Designing a nanobody against ComFB

The target is the late competence development protein ComFB from Volucribacter, possibly a single domain of it.

Target sequence: MWLQDTIINGLSRLIVLRLQNCPPEDAVELTVKVWLEAITFKFPHLEEKLDRKRIEQAFLKLCCECERFPTPSMLIERMPPREIIALPEQEWTEQDRQKAIENIQKLQGILKKCTKATNVKR

Starting nanobody, numbered sequentially along the chain: QVQLQESGGGLVQAGGSLRLSCAASGSTDDIIIYGWYRQAPGKEREFVAAIYVIGYTSYADSVKGRFTISRDNAKNTVYLQMNSLKPEDTAVYYCAVQTLFGITFDYWGQGTQVTVSS

Predicted starting complex, target first:
Amino acid sequence: MWLQDTIINGLSRLIVLRLQNCPPEDAVELTVKVWLEAITFKFPHLEEKLDRKRIEQAFLKLCCECERFPTPSMLIERMPPREIIALPEQEWTEQDRQKAIENIQKLQGILKKCTKATNVKR
Amino acid sequence: QVQLQESGGGLVQAGGSLRLSCAASGSTDDIIIYGWYRQAPGKEREFVAAIYVIGYTSYADSVKGRFTISRDNAKNTVYLQMNSLKPEDTAVYYCAVQTLFGITFDYWGQGTQVTVSS
């Protein structure tokens, strides 16, 4: 449940950006399924406490870095290592914020071409 | 930024139905989730339902099977169809959205009152 929701949320962010090779509307359900299967195959023992924020950060990095719709392997490459630290909340770095601003500016300029853009919690 | 306007609230008898609407305006291109929350007097605000722009939905257990969230892409409008209403559903209902770089729901409407009488 938590992993599927995290992937749905992350893919929703990517799809809003209207990147090149964005899946068509009728392929979105298959795309979610394929991403879920790839991630669970690669990491069969994910735990929400340890891994949700790792996956969320990887999705945000993809939003900042990609100009083409990414693959599951590109998410996996951007997952930071597990940290067992009692953190109350996680702040964006200044670099992450600047890249996000740049991607929003790109979206504003190319939105009509491809043909969309911060904080998901409970 | 995003502005949200709820409508469709009112007084209804138990067992009845209401349909809430939420129209989004402003910078709507980066909305990823529309949500409905409610707050009864003296209680904390609670999740009711959400719809992702990619079509997935989620419901609180207390409303599953009775409430349906839906969205009109062309109008940037989300709906909450509330059937089989109970007095326990009495609350102010809020529309909310989460945007591309939001960690939580970023923008909230003013709320619409739903009152279910016995």

All structures and binding outcomes here come from computed predictions, with nothing measured.

1. What comes of changing the binder's tyrosine 56 to glutamate in CDR2 and glycine 102 to leucine in CDR3? The result is a large predicted loss. Tyr56 originally lies against the target's Ile8 and Val32, while the Gly102 backbone hydrogen-bonds to its Arg13. The variant cannot be placed reliably, perhaps because a charge suits that nonpolar patch poorly or leucine crowds the loop.

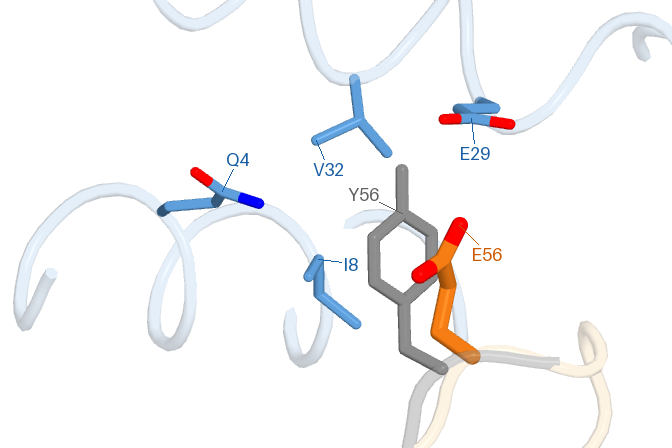
Tyrosine 56 to glutamate near target Ile8 and Val32, with the old side chain gray, the new one orange and target residues blue. The close-ups each come from a single predicted structure, whose polar contacts are dashed; the text counts only contacts that most of the models share.

2. How does the starting design take isoleucine 32 to serine in CDR1 and isoleucine 54 to methionine in CDR2? It becomes a far poorer predicted binder. Ile32 covers the target's Ser12, Arg13 and Val16, and Ile54 meets Ser12, Ile15 and Val28. No dependable pose remains, suggesting that at least one of these branched side chains is hard to replace.

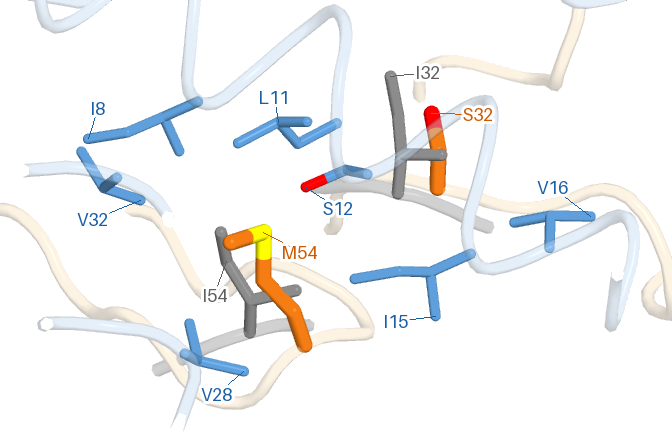
Isoleucine 32 to serine and isoleucine 54 to methionine, with target Ser12, Ile15, Val16 and Val28.

3. What about isoleucine 33 to tyrosine in CDR1, with leucine 100 to tyrosine in CDR3? The modelled interface deteriorates sharply. Ile33 only grazes the target's Asn9, but Leu100 rests on Arg13 and Leu17 and hydrogen-bonds to Arg13 through its backbone. The new placement is uncertain, and either ring might be too bulky.

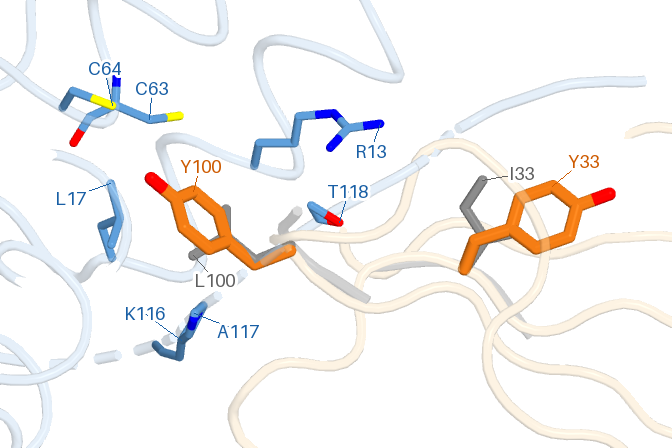
Leucine 100 to tyrosine and isoleucine 33 to tyrosine, with target Arg13, Leu17 and Cys63.

4. How do leucine 100 to glutamate and threonine 104 to leucine, both in CDR3, fare? They bring a large predicted loss, with no trustworthy pose. Thr104 has no consistent target contact to lose. Glutamate could in principle pair with the target's Arg13, but probably replaces leucine poorly against the nonpolar Leu17.

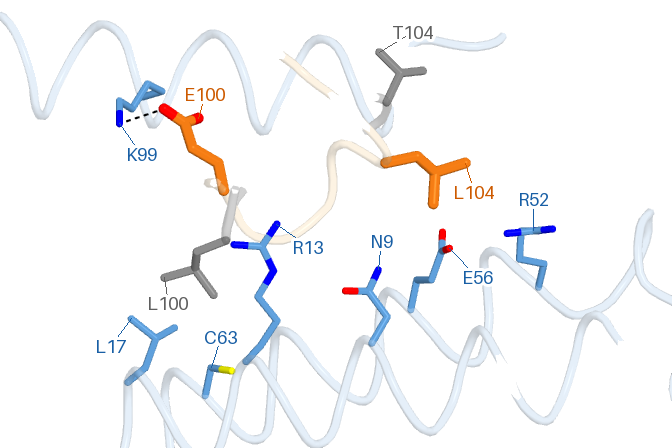
Leucine 100 to glutamate and threonine 104 to leucine, with target Arg13, Leu17 and Glu56.

5. What follows from tyrosine 56 to leucine and leucine 100 to alanine? The variant is a much poorer predicted binder and finds no convincing position. Both side chains remain nonpolar but shrink, so they may cover too little of the target, at Ile8 and Val32 or at Arg13 and Leu17.

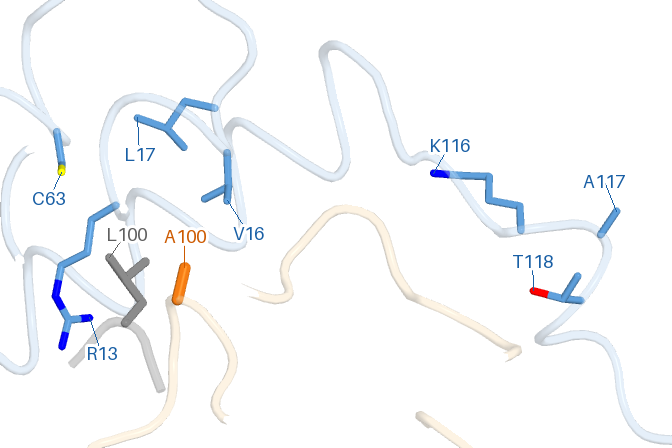
Leucine 100 to alanine, with target Arg13, Val16 and Leu17.

6. What is the effect of isoleucine 31 to methionine in CDR1, with threonine 104 to tyrosine? The modelled interface deteriorates greatly. Met31 merely brushes the target's Val16, as Ile31 does, and Tyr104 finds no lasting partner. The binder shifts and its Val53 meets Val16, but these contacts do not explain the loss.

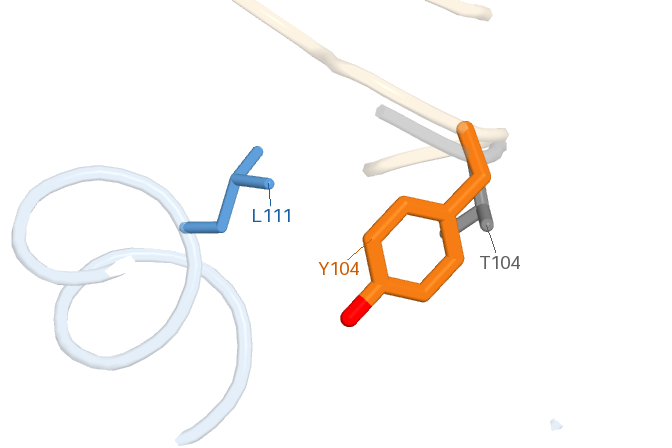
Threonine 104 to tyrosine, with target Leu111.

7. How does the design respond to isoleucine 54 to threonine and, in CDR3, isoleucine 103 to valine? A large predicted loss follows, leaving the pose unresolved. Ile103 has no regular target contact here. Threonine keeps the branching at position 54, but its hydroxyl may sit badly beside the target's Ile15 and Val28.

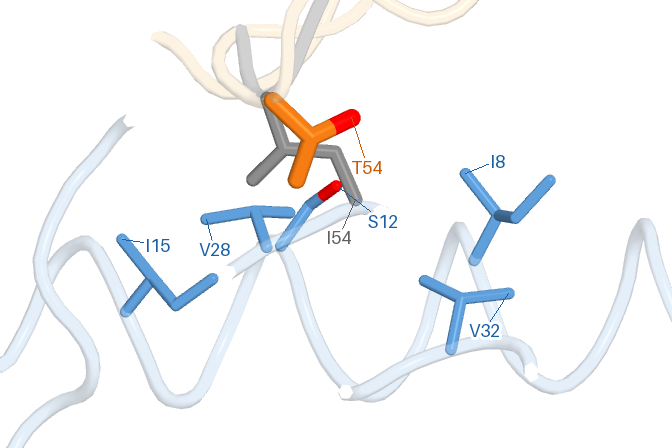
Isoleucine 54 to threonine, with target Ser12, Ile15 and Val28.

8. What do phenylalanine 101 to tryptophan and glycine 102 to serine do in CDR3? They give a clear predicted gain, and both enter the best design so far. Phe101 contacts the target's Leu60, Cys63 and Cys64; in a shifted pose, Trp101 keeps the cysteines. Ser102 preserves the backbone hydrogen bond to Arg13. A broader ring or a less flexible loop could help, though neither substitution is tested alone.

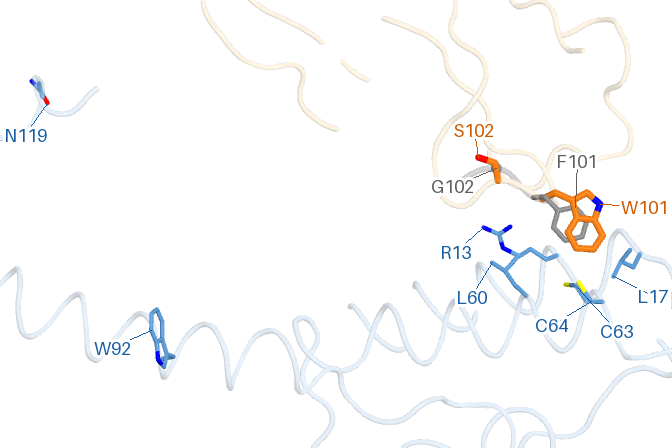
Phenylalanine 101 to tryptophan and glycine 102 to serine, with target Arg13, Leu60, Cys63 and Cys64.

9. Building on round 8, what comes of tyrosine 52 to proline in CDR2 and isoleucine 103 to phenylalanine? This is a far poorer predicted binder. Tyr52 lies on the target's Ile8 and Asn9, and Ile103 now skims Arg13 and Leu60. The variant has no reliable placement; proline may distort CDR2, or phenylalanine may not fit.

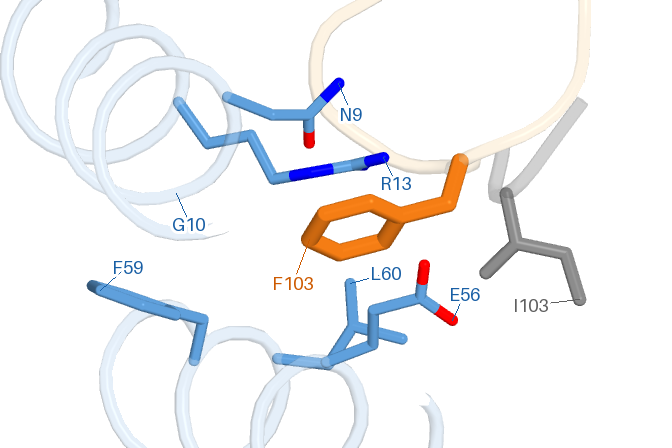
Isoleucine 103 to phenylalanine, with target Arg13, Glu56 and Leu60.

10. What about isoleucine 32 to glutamate with leucine 100 to asparagine? The predicted loss is large, and no credible pose emerges. In the best design so far, both original side chains lean on the target's Arg13 and Val16. Polar replacements probably suit this surface poorly, even with a positive charge nearby.

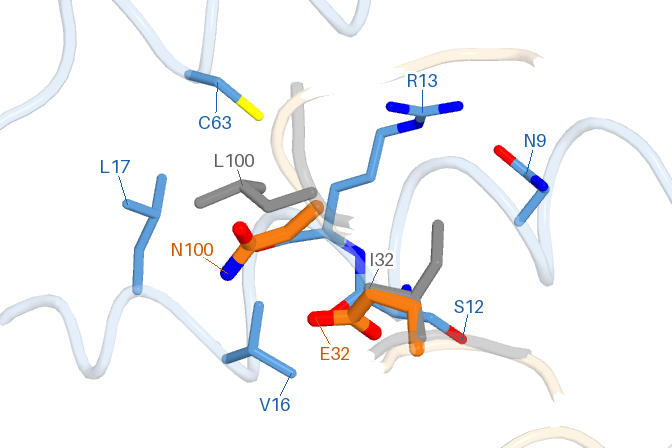
Isoleucine 32 to glutamate and leucine 100 to asparagine, with target Arg13, Val16 and Leu17.

11. How do tyrosine 52 to phenylalanine and tryptophan 101 to phenylalanine compare with round 8? The modelled interface deteriorates plainly. Phe52 retains the target's Ile8 and Asn9, but residue 101 leaves Cys63 and Cys64 for Thr118. The binder's Gln98, in CDR3, gains a hydrogen bond to Arg13. Leaving the cysteine patch may be the cost, although the missing tyrosine hydroxyl could also matter.

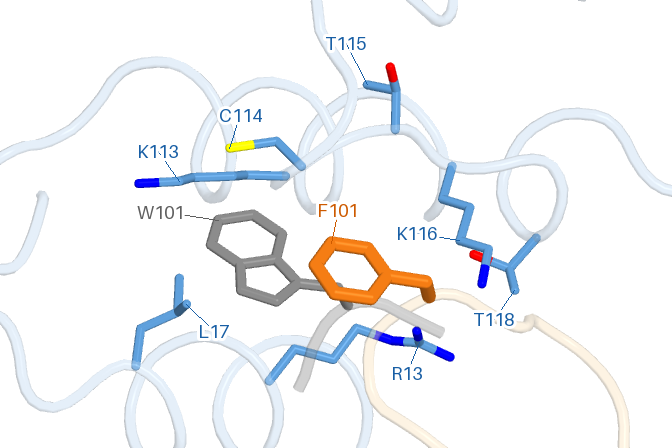
Tryptophan 101 to phenylalanine, with target Arg13, Cys114 and Thr118.

12. What happens with isoleucine 32 to leucine and isoleucine 103 to threonine? The design becomes a much poorer predicted binder. Leu32 keeps the target's Ser12 and Arg13 but misses Val16, while Thr103 meets Glu56. As the binder shifts, Tyr56, Leu100 and Trp101 lose the target's Val32, Leu17 and Cys63, respectively. This widespread loss of packing plausibly accounts for the result.

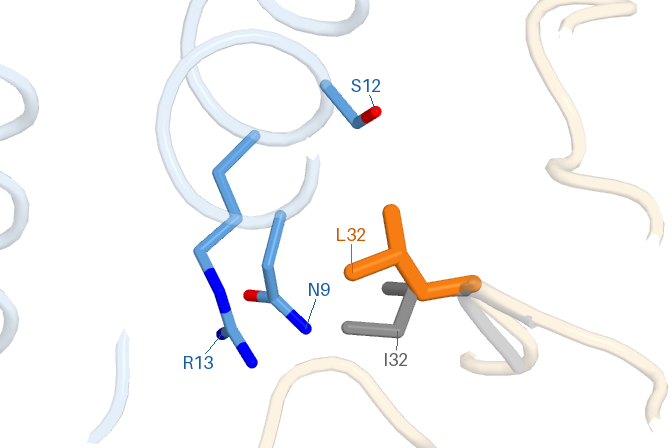
Isoleucine 32 to leucine, with target Asn9, Ser12 and Arg13.

13. How does isoleucine 54 to threonine fare alongside glutamine 98 to tyrosine? The pair produces a large predicted loss, with the placement left in doubt. Ile54 contacts the target's Ile8, Ser12, Ile15 and Val28, and Gln98 hydrogen-bonds to Asn9. The echo of round 7 casts suspicion on Thr54 without isolating it.

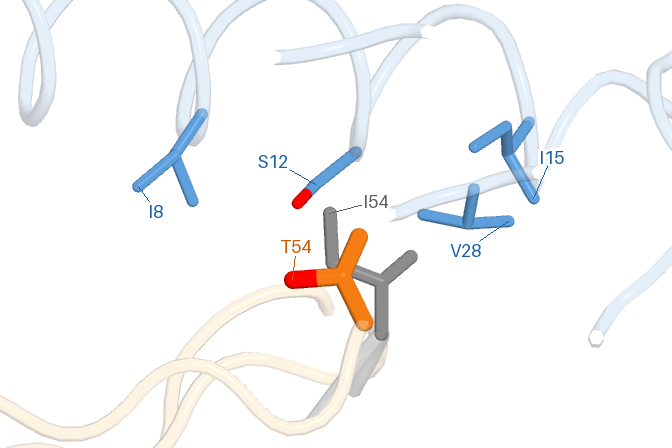
Isoleucine 54 to threonine, with target Ile8, Ser12, Ile15 and Val28.

14. What results from isoleucine 32 to lysine and tyrosine 52 to histidine? The modelled interface deteriorates severely, and no firm pose is found. Lysine would bring a positive charge close to the target's Arg13, while histidine offers a smaller, more polar ring to Ile8. Either could be responsible.

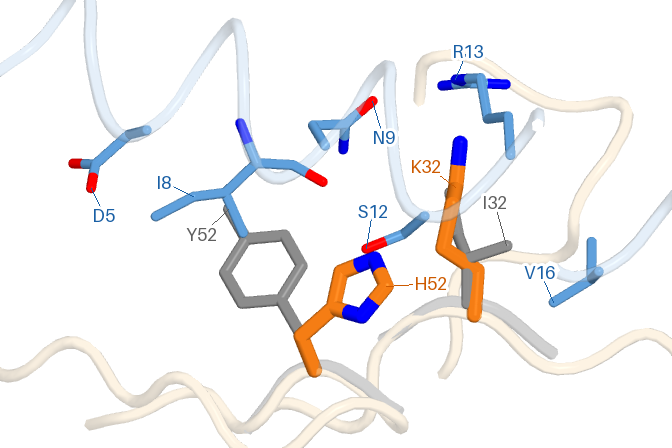
Isoleucine 32 to lysine and tyrosine 52 to histidine, with target Ile8, Asn9 and Arg13.

15. What about serine 58 to tyrosine in CDR2, with isoleucine 103 to leucine? This is a clearly better predicted binder and becomes the best design so far. Where Ser58 has no steady partner, Tyr58 reaches the target's Asp5, resting against it and forming a hydrogen bond. Leu103 settles against Glu56 and Leu60, where isoleucine only skims the surface. Binder Tyr52 adds a hydrogen bond to Asn9 and contact with Ser12, and Gln98 bonds to Arg13. The gain probably reflects this broader interface.

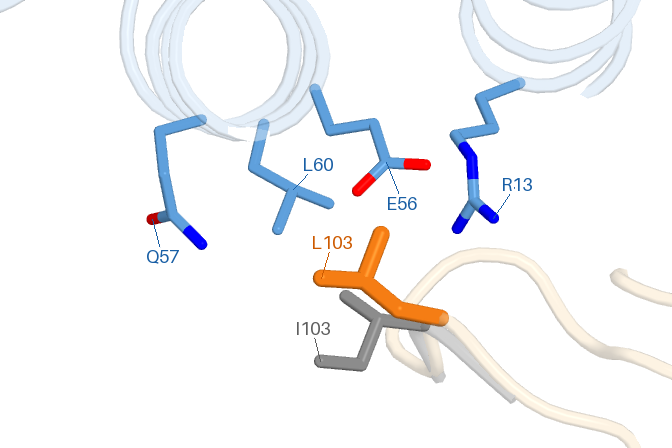
Isoleucine 103 to leucine, with target Arg13, Glu56 and Leu60.

16. Starting from round 15, what do tyrosine 52 to leucine and glutamine 98 to asparagine do? They cause a large predicted loss. Both original residues hydrogen-bond to the target's Asn9, and Gln98 also to Arg13. The variant cannot be positioned with confidence, perhaps because leucine lacks a hydroxyl and asparagine has a shorter reach.

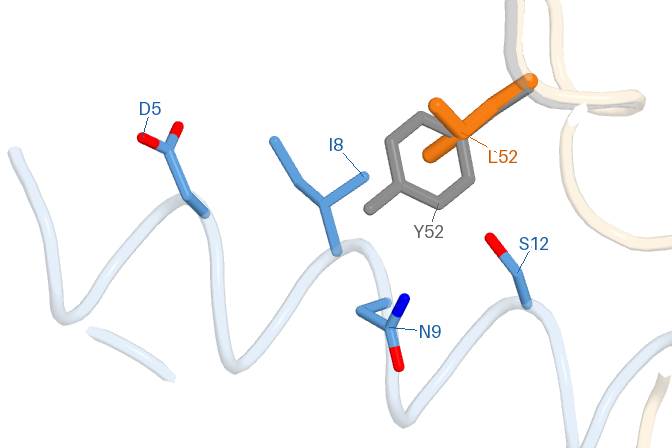
Tyrosine 52 to leucine, with target Ile8, Asn9 and Ser12.

17. What comes of isoleucine 33 to alanine with threonine 104 to glutamate? The modelled interface improves plainly over round 15, and both substitutions are kept. Ile33 only grazes the target's Asn9, and neither new residue holds a steady target contact. Binder Ile54 gains the target's Ile8 and Trp101 gains Cys114, while Tyr52 loses Ser12 and Gln98 its bond to Arg13. The benefit may be indirect, since the contacts do not readily explain it.

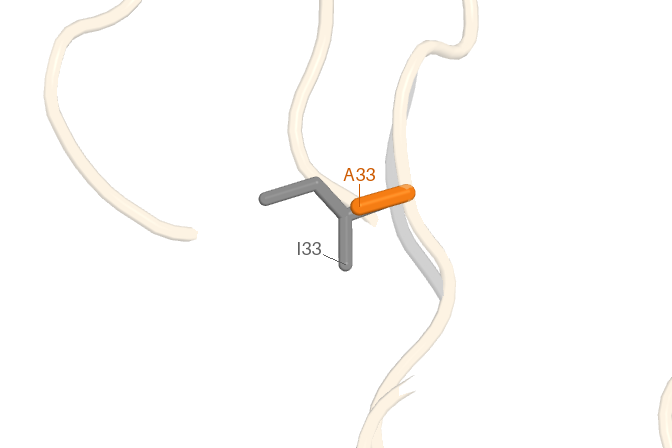
Isoleucine 33 to alanine, with no target residue near enough to be drawn.

The best design overall comes from round 17 and carries Ala33, Tyr58, Trp101, Ser102, Leu103 and Glu104. It is a far better predicted binder than the start, with a confidently modelled interface.

Final sequence: QVQLQESGGGLVQAGGSLRLSCAASGSTDDIIAYGWYRQAPGKEREFVAAIYVIGYTYYADSVKGRFTISRDNAKNTVYLQMNSLKPEDTAVYYCAVQTLWSLEFDYWGQGTQVTVSS

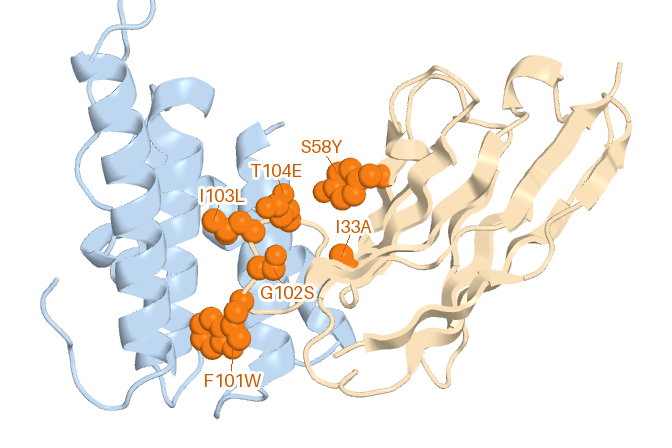
The final complex, with the target pale blue, the binder pale orange and side chains that differ from the start as orange spheres.

On this helical site, the predictions favor closely fitting nonpolar side chains: binder Ile32 and Leu100 around the target's Arg13 and Val16, Ile54 against Ile8, Ile15 and Val28, and Leu103 against Glu56 and Leu60. They favor aromatic rings in Tyr56, over Ile8 and Val32, and in Trp101, over Leu60, Cys63, Cys64 and Cys114. Hydrogen bonds complete the modelled interface, from Tyr52 and Gln98 to the target's Asn9, from Tyr58 to Asp5, and from the backbone of residues 100 and 102 to Arg13.

The predictions discourage polar or charged side chains at binder positions 32, 54, 56 and 100, and giving up Tyr52 or Gln98. Even conservative swaps at these positions appear in poorer designs. Because substitutions always come in pairs, each single-position preference remains an inference.